Client: How does a binder cover a patch of hydrophobic side chains while accommodating the charges around it? The target is a Lar family restriction alleviation protein from Coriobacteriia, and the binder is a 66-residue minibinder.

Target sequence: MSAKTTELKPCPFCGSGNMRYKEAEHAVVCARCKARGSIAPDEEMAIRMWDERAGELKPDSWEKLEEDANLGCRDYCEKHRLEECDYNMRVHMLDRAKKLAGIEEEAQR

Starting binder: SVMMYFFKKVIKLTLLGKDKELRILIKEIRKGFDKHLKNNPDDDKDVIIGDRDIVIEIIERVLAKN

A model of the two together, with the target as the first chain:
Amino acid sequence: MSAKTTELKPCPFCGSGNMRYKEAEHAVVCARCKARGSIAPDEEMAIRMWDERAGELKPDSWEKLEEDANLGCRDYCEKHRLEECDYNMRVHMLDRAKKLAGIEEEAQR
Amino acid sequence: SVMMYFFKKVIKLTLLGKDKELRILIKEIRKGFDKHLKNNPDDDKDVIIGDRDIVIEIIERVLAKN
Repeated sequence: MSAKTTELKPCPFCGSGNMRYKEAEHAVVCARCKARGSIAPDEEMAIRMWDERAGELKPDSWEKLEEDANLGCRDYCEKHRLEECDYNMRVHMLDRAKKLAGIEEEAQR
Repeated sequence: SVMMYFFKKVIKLTLLGKDKELRILIKEIRKGFDKHLKNNPDDDKDVIIGDRDIVIEIIERVLAKN
């Protein structure tokens, strides 16, 4: 008996690693917050669609910000769907750093 | 820009957890922005000072978490 290592990415909404394919739902579901992936014709496709979506919704980090800091303005703005402008890149990156540092006071964390 | 030059250093030092270097960087940021304003009198002073203050606040918050 060997455990298949499933590469389901953590839930992008709550961070839980407790993800399950639910046959009745035709989708991957987070057991913690009940977020549901795209409906798919089979388990393999549901897992693949979940992994692609979770990767797109992954929370920001200093590591990601450092990687993006190496982009030119055009590449940065295209990646983040901004109008190409050095100012827009700068403000966007500063806002990311402020959130990572915990400067925003409105909601907790 | 002067802000992006220092901002990249902030990101790297924060990622590496180098708190002592971040404290030193605050002093370098103040000196570097002051020199920039002196050498570029046509730049919008309020914008440059605002950028400086935000970068320094980011560093101080990172250091406070450690």

Consultant: It needs nonpolar groups that fit the patch and polar ones at the rim, since burying an unpaired charge is costly. Here the binder lays helices 1 and 3 across a mostly helical site. All the structures and outcomes we discuss are computed, and none has been checked by experiment.

Client: What does K12R+K65N do to the starting binder?

Consultant: It ranks better and becomes the baseline. On helix 1, Arg12 keeps the salt bridge that lysine makes to target Glu66. On helix 3, Lys65 hydrogen-bonds to the backbone of target Leu100 and Ala101, whereas the shorter Asn65 bonds only to Ala101. These contacts don't explain the gain.

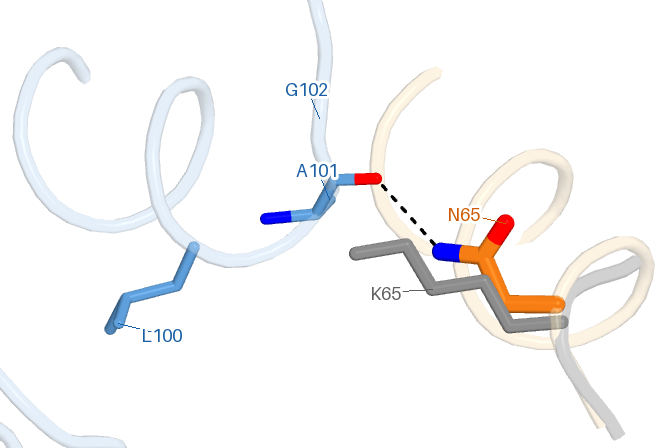
K65N beside target Leu100, Ala101 and Gly102, with the old side chain gray, the new one orange and target residues blue. Throughout, dashed lines are the polar contacts of just the one model drawn; only those that persist from model to model count as bonds in the text.

Client: And adding M3F+I54S?

Consultant: The modelled interaction gets stronger, so both mutations carry forward. Phe3 on helix 1 meets target Arg90 and Leu94, as methionine does, and its flat ring may cover them better. On helix 3, Ser54 keeps isoleucine's contact with target Leu94 but stops resting against Lys98. Binder Met4 gains target Ala69, while binder Phe7 trades Leu94 for Leu65. Either mutation could be responsible.

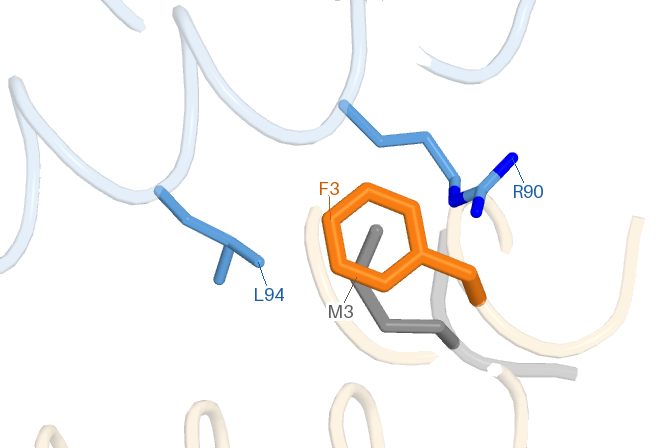
M3F beside target Arg90 and Leu94.

Client: How does L15P+N65H fare?

Consultant: It is a far poorer predicted binder. Leu15 on helix 1 spans target Trp62, Glu63 and Glu66, but proline reaches only Trp62 and, lacking a backbone NH, may distort the helix. His65 loses the hydrogen bond to target Ala101, and binder Val62 leaves target Trp62.

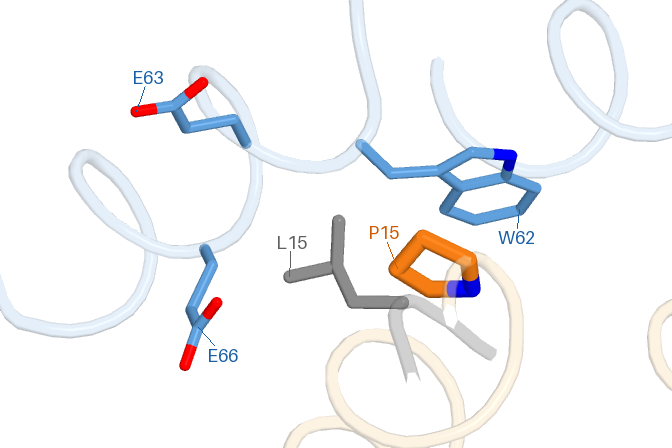
L15P with target Trp62, Glu63 and Glu66.

Client: What about F3L+L15F?

Consultant: This mutant ranks worse, so the baseline stays. Leu3 still meets target Arg90 and Leu94, but Phe15 keeps only target Glu63, giving up Trp62 and Glu66. The ring may fit poorly where leucine's branched tip sits, though losing the ring at binder position 3 could also matter.

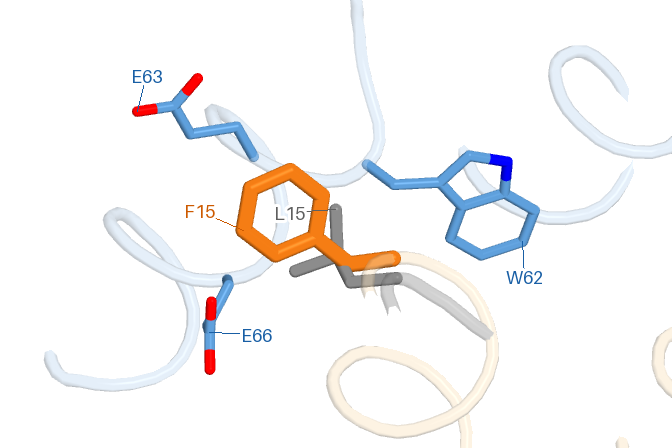
L15F with target Trp62, Glu63 and Glu66.

Client: And F3P+V62Y?

Consultant: Predicted affinity is lower. Pro3 retains target Arg90 but loses Leu94, and helix 1 also loses target Leu65 and Ala69. On helix 3, binder Val62 sits against target Trp62, whereas tyrosine only grazes Trp62 and Ala101. Proline may be too short and tyrosine too bulky.

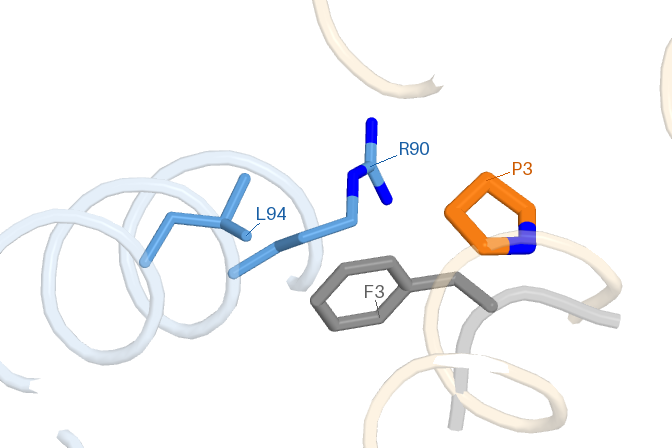
F3P beside target Arg90 and Leu94.

Client: What happens with I48V+R61K?

Consultant: The rank is about the same, and neither mutation is kept. Position 48 on helix 3 makes no lasting target contact with either side chain. Further along, Lys61 lies against target Ala101, Gly102 and Ile103 without arginine's hydrogen bond to the Gly102 backbone, suggesting that bond is dispensable.

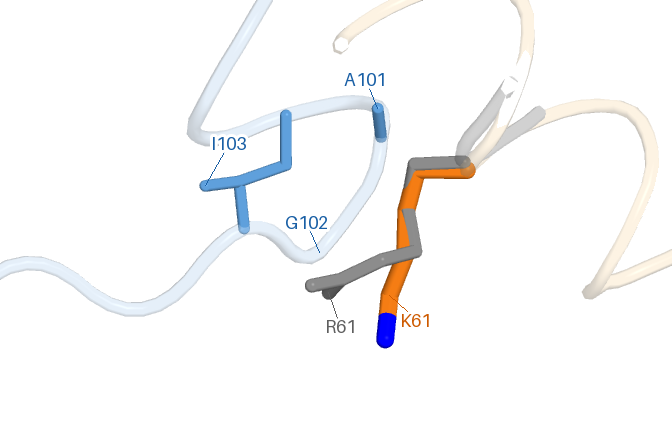
R61K beside target Ala101, Gly102 and Ile103.

Client: How about V47Y+I58W?

Consultant: It is far inferior by the score. In the baseline's helix 3, Val47 skims target Arg90 and Ile58 nestles against target Ala97 and Lys98. The mutant cannot be placed reliably, so its contacts are unknown. Tryptophan may overfill the space at position 58, but the tyrosine could contribute too.

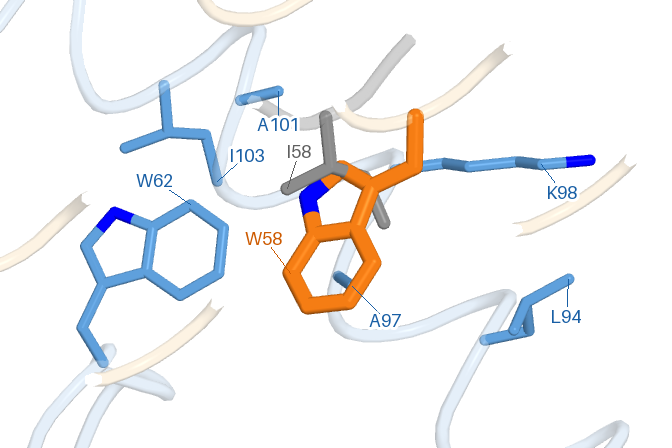
I58W among target residues including Leu94, Ala97, Lys98 and Ala101.

Client: And T14Y+D51A?

Consultant: Predicted affinity is essentially unchanged, and the baseline stands. Tyr14 on helix 1 contacts target Trp62, as threonine does. Ala51 on helix 3 gives up aspartate's salt bridge to target Arg90 and merely brushes Arg90 and Leu94. Either that bridge is worth little, or the tyrosine and new contacts elsewhere, with target Met89 and Ala101, compensate.

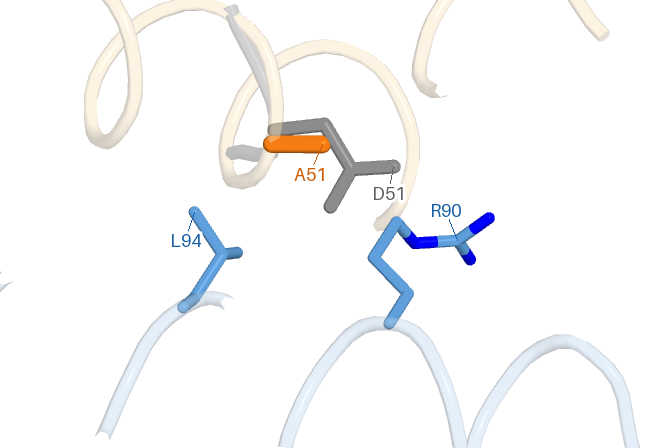
D51A beside target Arg90 and Leu94.

Client: What does S54D+I58V give?

Consultant: The modelled interaction gets weaker. Asp54 keeps target Leu94 and adds a salt bridge to Lys98, but Val58, one carbon smaller than isoleucine, loses Lys98 and holds only Ala97. Binder Arg61 also loses its hydrogen bond to the target backbone. The new charge pair may not repay the lost packing.

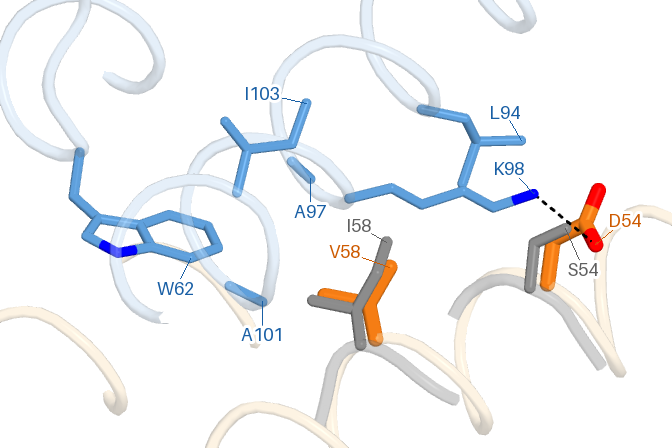
S54D+I58V among target residues including Leu94, Ala97 and Lys98.

Client: And I58M+N65H?

Consultant: That one ranks far worse. The flexible, unbranched Met58 touches target Ala97 but loses Lys98. His65 keeps the bond to the target Ala101 backbone and adds contact with Gly102. The contacts point toward position 58, yet both mutants carrying His65 fall steeply, so histidine may share the blame.

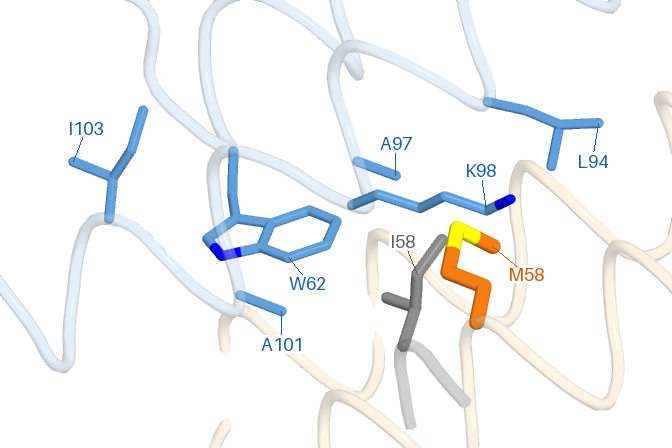
I58M among target residues including Ala97 and Lys98.

Client: How does F7W+V62I compare?

Consultant: It is about level by the score and is not carried forward. Trp7 on helix 1 keeps phenylalanine's contacts with target Met93 and Ala97, exchanging Leu65 for Leu94. Binder Ile62 meets target Trp62 as valine does, while binder Lys8 leaves target Ala69. Both mutated positions seem to accept a somewhat larger hydrophobic group.

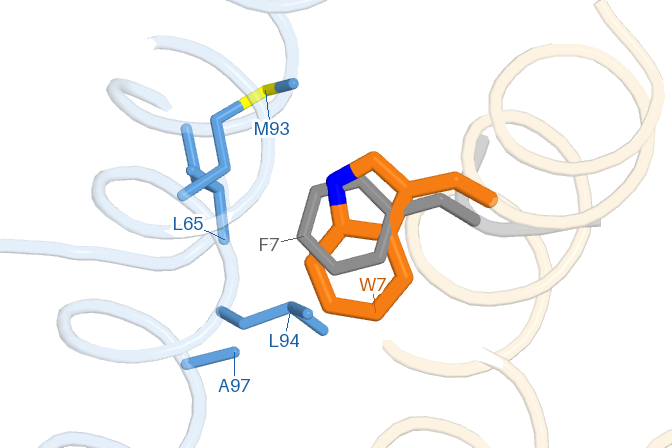
F7W with target Leu65, Met93, Leu94 and Ala97.

Client: What about D51L+I58L?

Consultant: It is a poorer predicted binder. Leu51 touches target Arg90 but cannot form aspartate's salt bridge. Leu58 keeps target Ala97 and loses Lys98, and binder Glu57 loses target Ile103. Leucine and isoleucine are the same size, so the branching position may matter, although the lost charge clouds that inference.

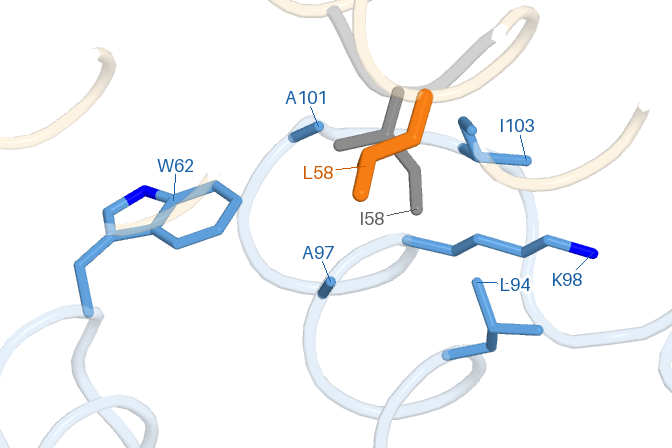
I58L among target residues including Ala97, Lys98 and Ile103.

Client: And D51E+V55M?

Consultant: This mutant is superior by the score and becomes the baseline. Glu51 keeps the salt bridge to target Arg90 and now also lies along Arg90 and Leu94, plausibly thanks to its extra methylene. Met55 on helix 3, like valine, only grazes target Leu94, and binder Phe7 regains that residue. The contacts suggest a role for glutamate, but the two mutations aren't separated.

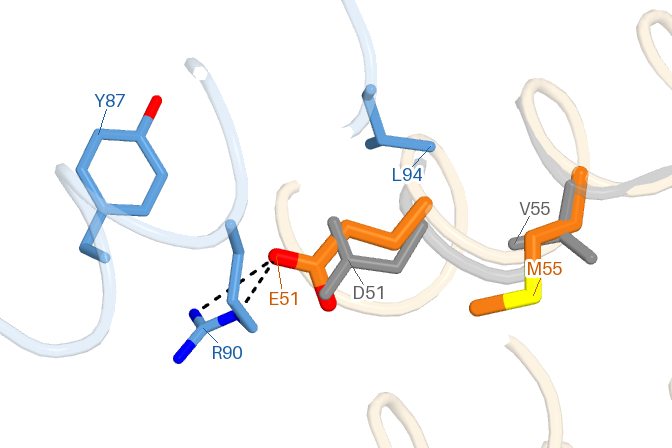
D51E+V55M with target Tyr87, Arg90 and Leu94.

Client: What does I11V+V47L do?

Consultant: The rank hardly moves, so the baseline is retained. Val11 on helix 1 reaches target Trp62, Leu65 and Glu66 just as isoleucine does. Binder position 47 rests against target Tyr87 as either valine or leucine. These conservative swaps appear to preserve the fit.

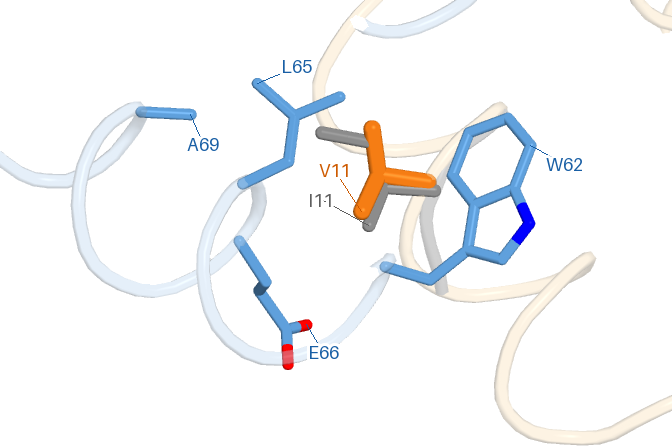
I11V with target Trp62, Leu65, Glu66 and Ala69.

Client: How about V47K+R61E?

Consultant: The modelled interaction is about as strong, and neither mutation is adopted. Lys47 maintains the contact with target Tyr87. Glu61 loses the hydrogen bond to target Gly102 but still lies against Ala101 and Ile103. Tolerance of this charge reversal suggests that binder position 61 needs no positive charge.

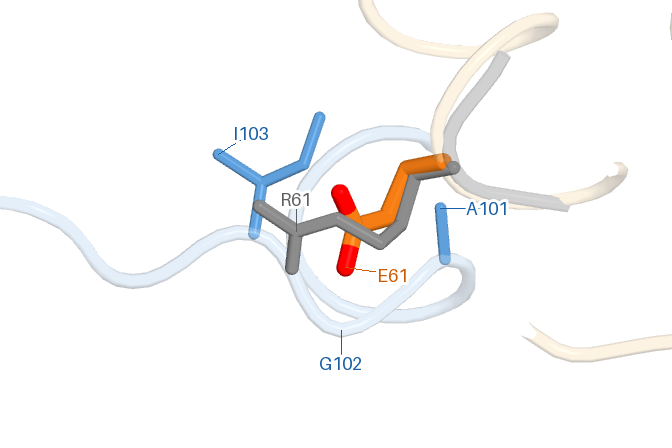
R61E beside target Ala101, Gly102 and Ile103.

Client: And F3E+R61I?

Consultant: Predicted affinity is lower. Glu3 touches target Arg90 without forming a salt bridge and loses Leu94. Ile61 keeps target Ala101 and Ile103 but not the Gly102 bond. Binder Phe7, Glu51 and Val62 also lose packing against target Leu65, Arg90 and Trp62, respectively. Since other mutants shed the Gly102 bond harmlessly, losing Phe3 is the likelier cause, though Ile61 isn't cleared.

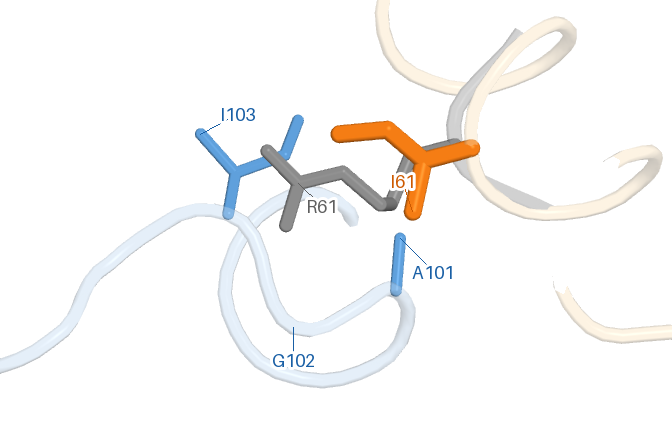
R61I beside target Ala101, Gly102 and Ile103.

Client: Which design ranks highest overall?

Consultant: The one carrying M3F+K12R+D51E+I54S+V55M+K65N. It is a far better predicted binder than the start, and its interface is modelled with confidence.

Its sequence: SVFMYFFKKVIRLTLLGKDKELRILIKEIRKGFDKHLKNNPDDDKDVIIGERDSMIEIIERVLANN

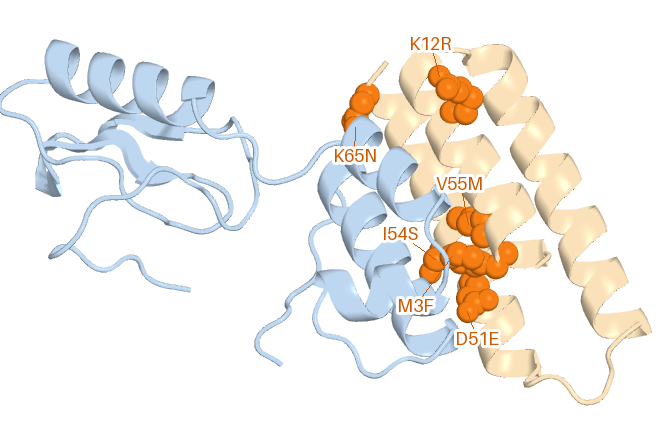
The whole final complex, with the target pale blue, the binder pale orange and side chains that differ from the start as orange spheres.

Client: So what does this target want from a binder?

Consultant: The predictions favor a closely fitted hydrophobic face with polar edges. On binder helix 1, that means phenylalanine at 3 over target Arg90 and Leu94, an aromatic ring at 7 against Met93 and Ala97, and a branched aliphatic residue at 11 and leucine at 15 beside Trp62. On helix 3, they favor isoleucine at 58, spanning target Ala97 and Lys98, and valine or isoleucine at 62. Every mutant replacing Ile58 ranks worse, though each carries a second mutation.

At the edges, the best design pairs binder Arg12 with target Glu66 and binder Glu51 with target Arg90. Its Ser54 hydrogen-bonds to target Lys98, and its Asn65 to the target Ala101 backbone. Binder positions 47 and 61 accept some variety. With the same caution about paired mutations, the predictions argue against proline at 3 or 15, phenylalanine at 15, large rings at 58 or 62, histidine at 65, and giving up hydrophobic fit for an added charge.